# Tuning a minibinder for ribosomal protein eL30

The starting design was a 64-residue minibinder that rested two helices and their connecting loop against large ribosomal subunit protein eL30 from Nitrososphaerota.

Target sequence: MNIRKELEVISRTGKVTLGFRQSYLSLLNGKSKLVLLAKNCPSNIEKRIYMASKMVGVPIIKTELSSNEIGYILGKPFRVSTLTVLDPGSSNILEEVAPEVE

Starting binder: NNNSKSLSPAEKMIIAHEAYARALEEFEARAAASGEPEAPPPGSYENDMRFVELLMKYIEELEQ

Folding the sequences together gives this model.
Amino acid sequence: MNIRKELEVISRTGKVTLGFRQSYLSLLNGKSKLVLLAKNCPSNIEKRIYMASKMVGVPIIKTELSSNEIGYILGKPFRVSTLTVLDPGSSNILEEVAPEVE
Amino acid sequence: NNNSKSLSPAEKMIIAHEAYARALEEFEARAAASGEPEAPPPGSYENDMRFVELLMKYIEELEQ
């Protein structure tokens, strides 16, 4: 529903890792529950994430948030184009990408 | 037509792990050689762009 709000909840109650390098490794090692992409994520990064997520069956949300907005929400002084949810905590983020019937 | 071989999911996973290891080794070697005092933070866009180029190089090499 509201990705900005869910990110704020995850940052307080869950676990995320930031950036393409860490997200890609988390996908390969089976630790990732979900990957989020900035709306302005570079296409070469997006392609690699999509391919890896498809190999391991992990969903992707391409958000409406810019990389600057994602950095700001997470309290970082840099742009974040990619992040991985390791533990959704109290958020409902996983319910939005894994409908009960599909 | 060029015949592109289709890699199994297991083969792609093995290649991805190896490409990651090689890319990380070169990434760290370049950082050490540069003497750069303020490397881009892990997780930043700038750090990611440096890494993804190396990763793509090794994926292409290993998939041939």
């Amino acid at each position: 529903m509201n990705i900005r709000k869910e990110l704020e909840v995850i940052s307080r109650t869950g676990k995320v890792t930031l950036g393409f390098r860490q997200s890609y490794l988390s996908l390969l090692n089976g630790k990732s529950k979900l990957v989020l992409l900035a709306k302005n994520c570079p296409s070469n990064i997006e392609k690699r994430i999509y391919m890896a997520s498809k190999m391991v069956g992990v969903p992707i949300i391409k958000t409406e948030l810019s990389s600057n907005e994602i950095g700001y929400i997470l309290g970082k002084p840099f742009r974040v184009s990619t992040l991985t949810v390791l533990d959704p905590g109290s958020s409902n983020i996983l319910e939005e990408v894994a409908p009960e019937v599909e | 037509n060029n015949n592109s071989k289709s890699l199994s999911p297991a083969e792609k996973m093995i290649i991805a792990h190896e490409a990651y290891a090689r890319a990380l080794e070169e990434f760290e070697a370049r950082a050490a050689a540069s003497g750069e005092p303020e490397a881009p933070p892990p997780g930043s866009y700038e750090n990611d762009m440096r890494f993804v180029e190396l990763l793509m190089k090794y994926i292409e090499e290993l998939e041939q």

The binder's first helix lay along target R21, Y24, L25 and L28, and its loop touched target F78. The second helix ran from target R79 past F20 and I45 to R48. All structures and binding outcomes here were computed, and none was measured experimentally.

Replacements always refer to the binder. Each variant was built on, and compared with, the best design so far, called the reference.

## P42Y + M49N

Binder P42, in the loop, only grazed the target, while M49 packed against target P42 and I45. The pair was predicted to be damaging. The tyrosine reached target Q22, but the asparagine made little contact, and hydrogen bonds to the backbone of target R21 and R79 disappeared. A short polar side chain probably covered methionine's hydrophobic patch poorly.

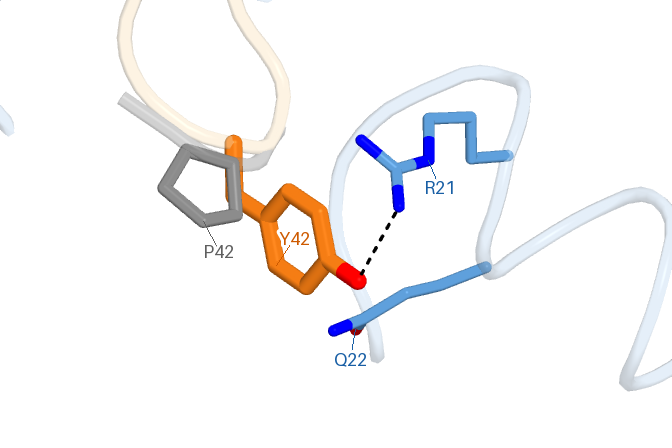
P42Y near target R21 and Q22, with the old side chain gray, the new one orange and target residues blue. The close-ups each come from a single predicted structure, whose polar contacts are dashed; the discussion ignores those that don't recur across predictions.

## N47H + D48N

Binder N47 brushed target R21. D48 sat against target G19 and F20, hydrogen-bonding to the backbone of F20 and R21. This variant underperformed badly in silico and could not be placed reliably. Backbone NH groups suit a carboxylate, so neutralizing D48 may have removed an anchor.

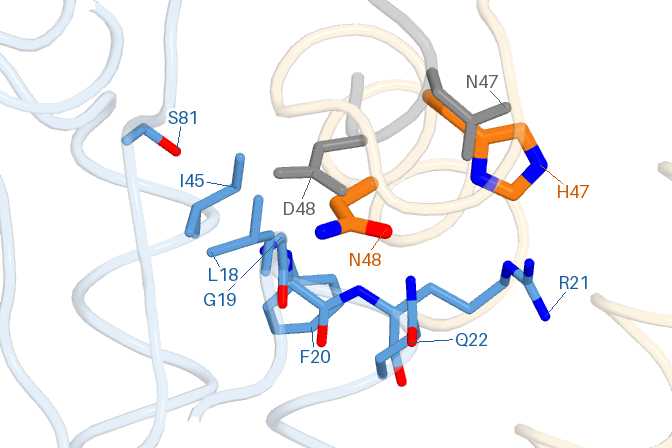
N47H + D48N laid onto the reference pose, near target G19, F20 and R21.

## H17K

Binder H17 leaned on target L28 and hydrogen-bonded to N29. Lysine was predicted to be tolerated, leaving the reference in place. It kept the L28 contact without the hydrogen bond, suggesting that this bond contributed little.

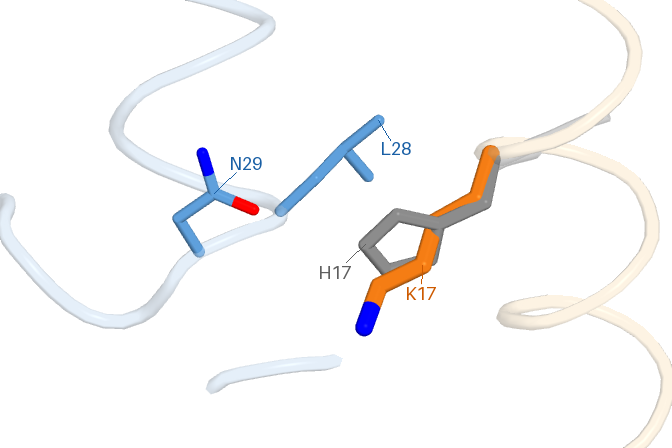
H17K beside target L28 and N29.

## S44M + D48H

Binder S44 touched target F78, and D48 held the target backbone at F20 and R21. Replacing both was expected to reduce affinity sharply. No dependable binding mode emerged. Histidine is bulkier than aspartate and lacks its negative charge, although the methionine could also have interfered.

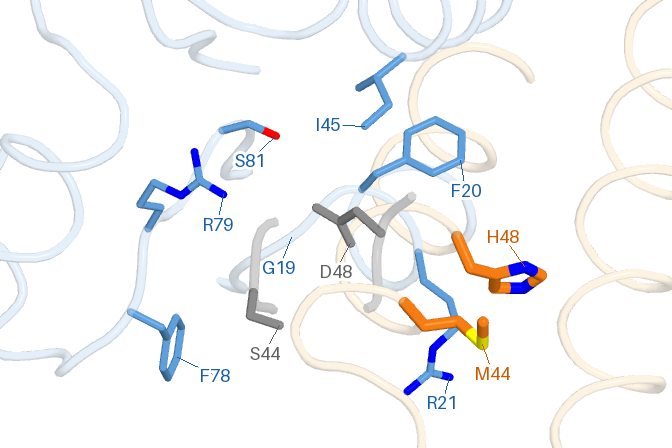
S44M + D48H overlaid on the reference pose, with target F20, R21 and F78.

## E46R + N47M

Binder E46 formed a salt bridge with target R79, while N47 lay at the fringe of target R21. The variant was predicted to bind far more weakly, and its position on the target was uncertain. Turning an attraction to R79 into a repulsion was a plausible cause.

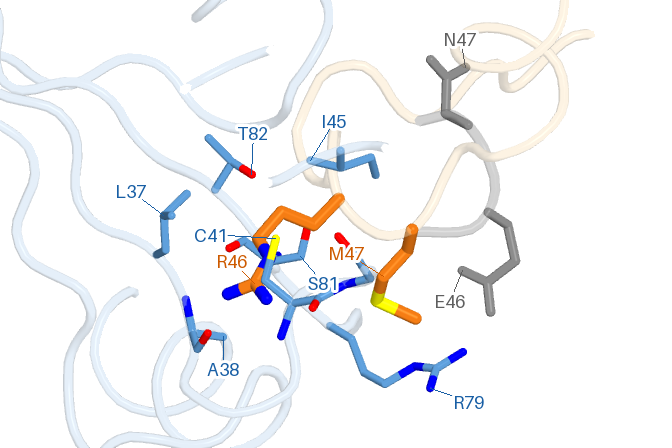
E46R + N47M laid onto the reference pose, near target P42, R79 and S81.

## A16E + L55H

Binder A16 contacted target L28, and L55 nestled against target F20 and Y24. Together, the replacements underperformed in silico. The glutamate gained a hydrogen bond to target Y24 and a salt bridge with R48, but the histidine lost F20, and hydrogen bonds to target N29 and R21 went too. The new polar contacts apparently did not cover those losses.

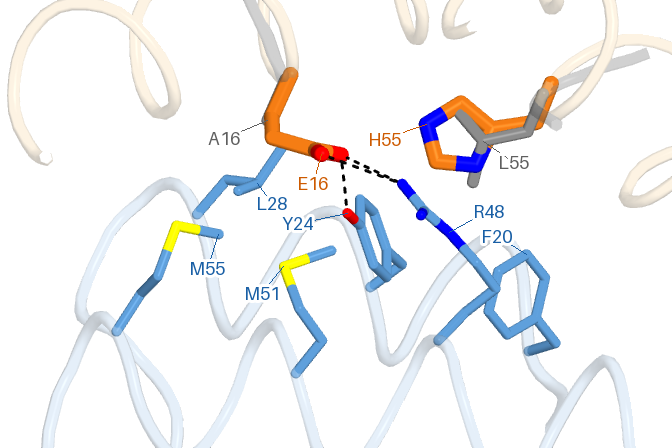
A16E + L55H among target F20, Y24, L28 and R48.

## H17L + F51D

Binder H17 met target L28 and N29, while F51 lay against target F20 and R21. The change was predicted to be severely damaging, with no trustworthy placement. Since position 17 had accepted lysine, the likelier culprit was the exchange of a buried-looking aromatic ring for a small charged group.

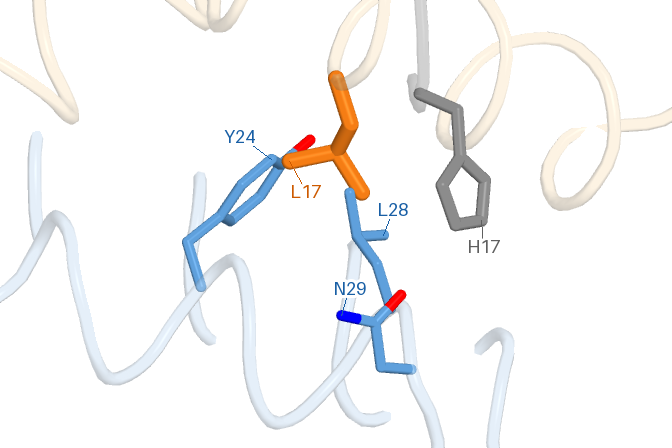
H17L in the variant overlaid on the reference pose, beside target Y24, L28 and N29.

## P42A + E46R

Binder P42 had only glancing contacts, and E46 paired with target R79. A large drop in affinity was expected, and the complex could not be modelled with confidence. This second result with E46R again suggested charge repulsion, though losing proline could have loosened the loop.

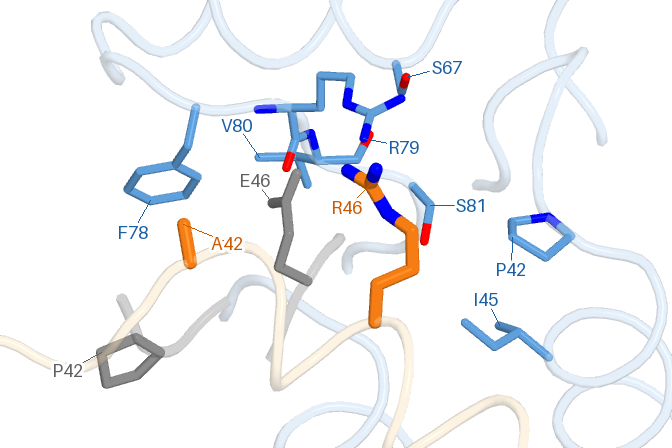
P42A + E46R laid onto the reference pose, near target F78 and R79.

## Y45I

Binder Y45 packed against target P42 and R79 and shared a backbone hydrogen bond with R79. Isoleucine was predicted to be advantageous, and this variant became the reference. It kept the backbone bond and the R79 contact while trading target P42 for S67 and S81. The compact, branched side chain seemed to fit this recess better than a long ring.

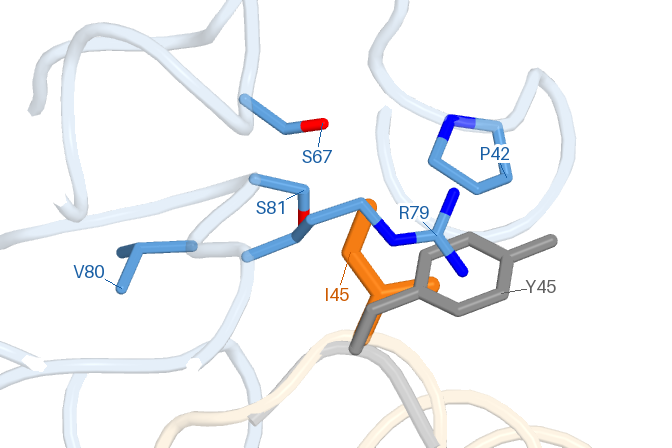
Y45I among target P42, S67, R79 and S81.

## N47D + V52H

Binder N47 hardly engaged target R21, and V52 contacted target F20 and I45. The pair was expected to enhance affinity, so both were carried forward. The aspartate formed a salt bridge with target R21. The histidine retained valine's contacts and added packing and hydrogen bonds with target N44. Either gain could have outweighed the hydrogen bonds lost to the backbone of target R21 and R79.

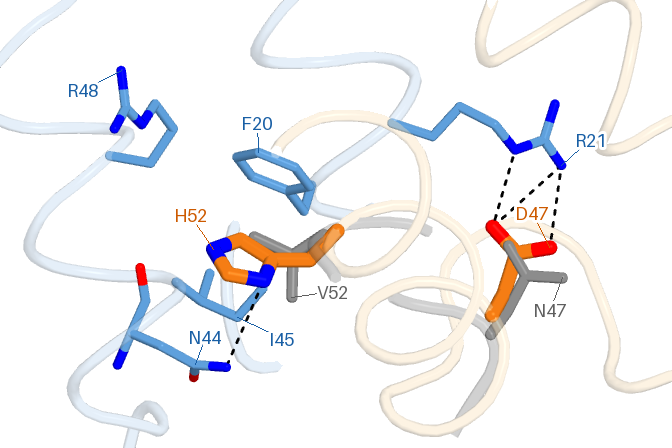
N47D + V52H with target F20, R21, N44 and I45.

## I45V + H52F

Binder I45 rested on target R79 and S81, while H52 packed against target F20, N44 and I45 and hydrogen-bonded to N44. Predicted affinity was essentially unchanged, and the reference stayed. Valine kept the packing and restored the backbone bond to target R79. Phenylalanine gave up the N44 hydrogen bonds but reached target R48, hinting that filling this space with a ring mattered more than polarity.

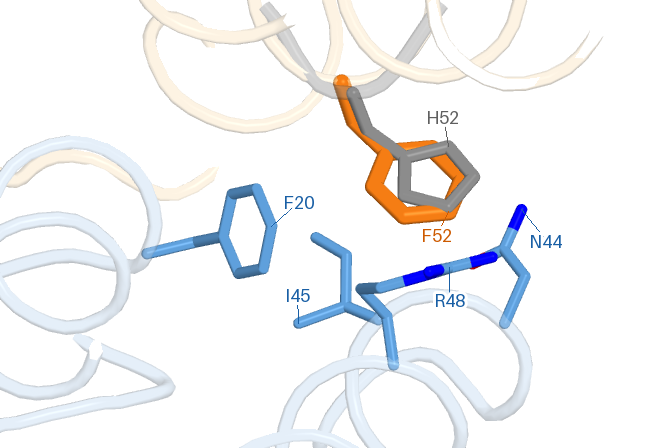
H52F against target F20, N44, I45 and R48.

## F51E + I59Q

Binder F51 covered target F20 and R21, and I59 touched target R48. The variant was predicted to bind much more weakly and had no convincing docked arrangement. Both replacements removed hydrophobic surface, and an acid at position 51 evidently could not compensate, even with target R21 nearby.

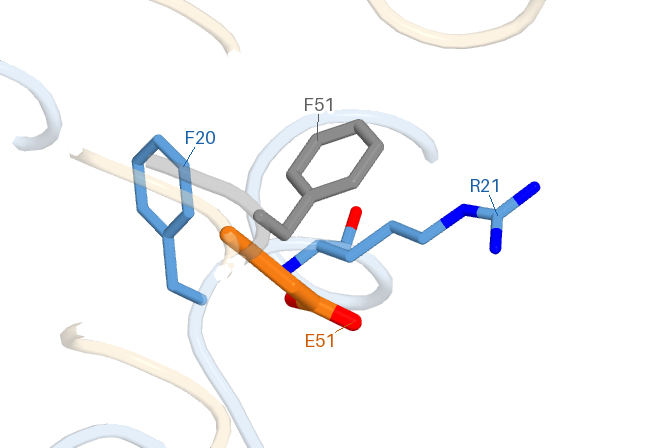
F51E near target F20 and R21.

## N2K + M49L

Binder N2 had no lasting contact with the target, whereas M49 lay on target P42 and I45. The replacements were predicted to be tolerated but were not kept. Lysine remained unengaged and leucine preserved methionine's contacts, consistent with a patch that accepts either hydrophobic shape.

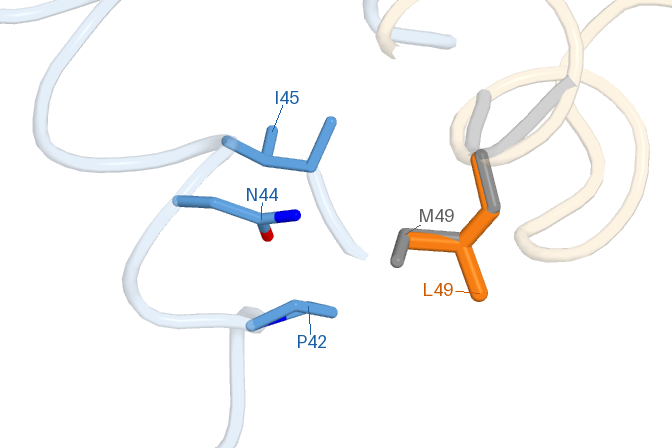
M49L beside target P42, N44 and I45.

## A16N + M56E

Binder A16 touched target L28, and M56 lay along target R48. This combination outperformed the reference in silico and replaced it. The asparagine hydrogen-bonded to target Y24 while packing against L28 and M55, and the glutamate formed a salt bridge with target R48. Both offered complementary polar partners, but their contributions were not separated.

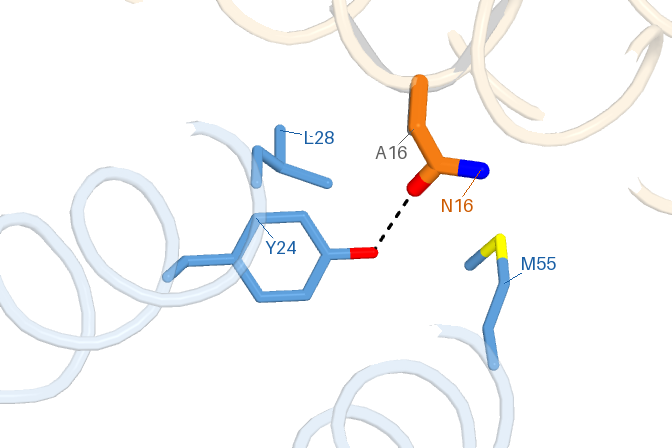
A16N with target Y24, L28 and M55.

## I45M + L55P

Binder I45 contacted target R79 and S81, and L55 packed against target F20 and Y24. The pair was predicted to be highly damaging. Methionine added contact with target P42, but proline lost target F20, and binder H52 lost its bond to the target N44 backbone. Proline cannot donate a backbone hydrogen bond and probably strained the second helix.

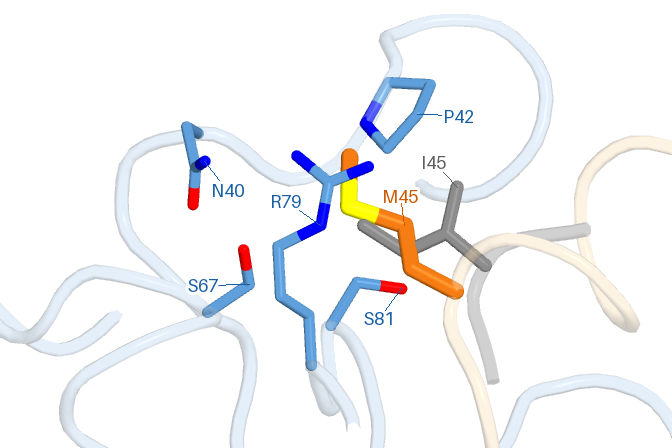
I45M near target P42, S67, R79 and S81.

## G43T + H52T

Binder G43 skimmed the target around G19 and F78, while H52 filled the space between target F20, N44, I45 and R48. The variant fell far behind in silico. T43 pressed against target L18, G19 and F78, T52 retained only N44, and the salt bridge to target R21 vanished. Crowding at the loop and underfilling at position 52 may both have contributed.

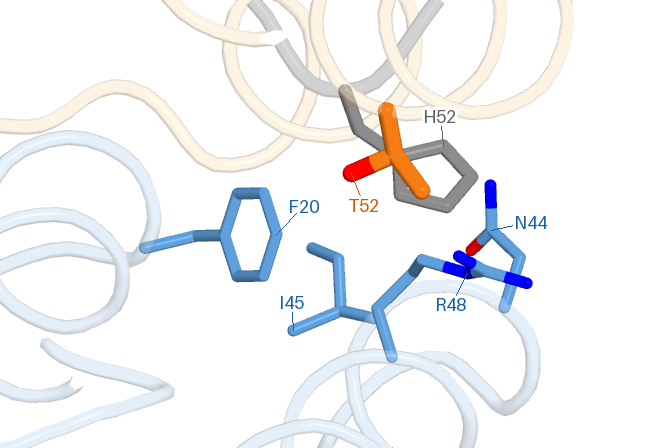
H52T amid target F20, N44, I45 and R48.

## F51Y

Binder F51 packed against target F20 and R21. Adding a hydroxyl was expected to reduce affinity greatly. Tyrosine kept the same neighbors, so its own contacts did not explain the drop. Binder Y20 lost target L28 and binder F27 lost target R21, perhaps because accommodating the hydroxyl shifted the first helix.

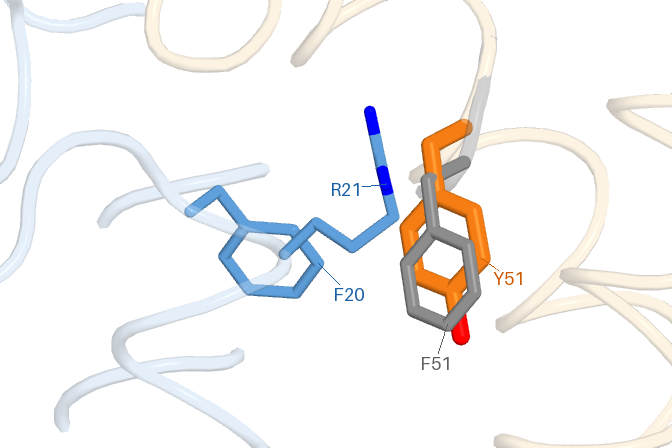
F51Y against target F20 and R21.

## D47Q

Binder D47 was salt-bridged to target R21. With glutamine, the design was predicted to bind more weakly. The neutral side chain scarcely reached R21, and binder Y20 lost its bond to that residue's backbone. This single replacement supported a real role in the model for the negative charge.

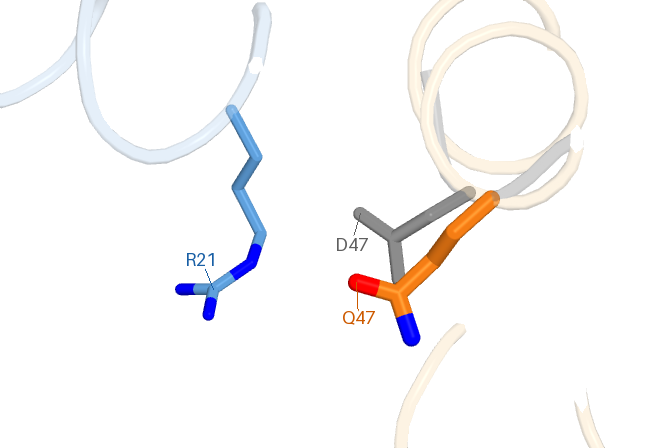
D47Q beside target R21.

## M49L + L55I

Binder M49 sat on target P42 and I45, and L55 on target F20 and Y24. A much weaker interaction was predicted. Both new residues kept those partners, leaving no obvious explanation in the contacts. Because M49L had been tolerated earlier, suspicion fell on isoleucine, whose branching near the backbone may have suited this helical site poorly.

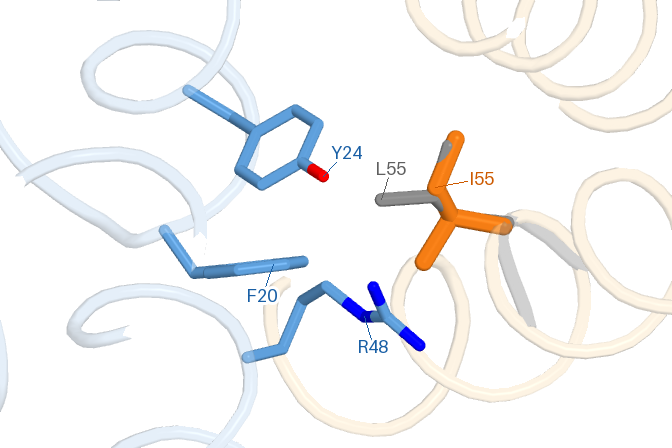
L55I with target F20, Y24 and R48.

## The best design

The best design combined A16N + Y45I + N47D + V52H + M56E. It was predicted to bind far more tightly than the starting design, with a confidently modelled interface.

Final binder: NNNSKSLSPAEKMIINHEAYARALEEFEARAAASGEPEAPPPGSIEDDMRFHELLEKYIEELEQ

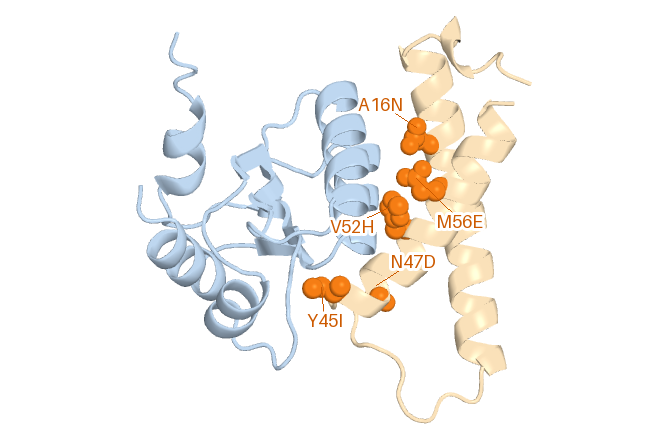
The final complex, with the target pale blue, the binder pale orange and side chains that differ from the start as orange spheres.

## What this target wants

The predictions favored close packing around target F20: phenylalanine at binder position 51, leucine at 55, and a histidine or phenylalanine ring at 52. Methionine or leucine suited position 49, and a compact branched residue suited 45. On the first helix, binder M13, N16, H17 and Y20 covered the surface around target Y24 and L28.

Around that core, the preferred design placed acids at binder positions 47 and 56, facing target R21 and R48, and kept D48 against the target backbone. Only the acid at 47 was tested alone.

The clearest thing to avoid was altering binder F51, even to tyrosine. Paired replacements also argued against replacing binder D48 or L55, putting arginine at 46, or combining a side chain at 43 with a small residue at 52.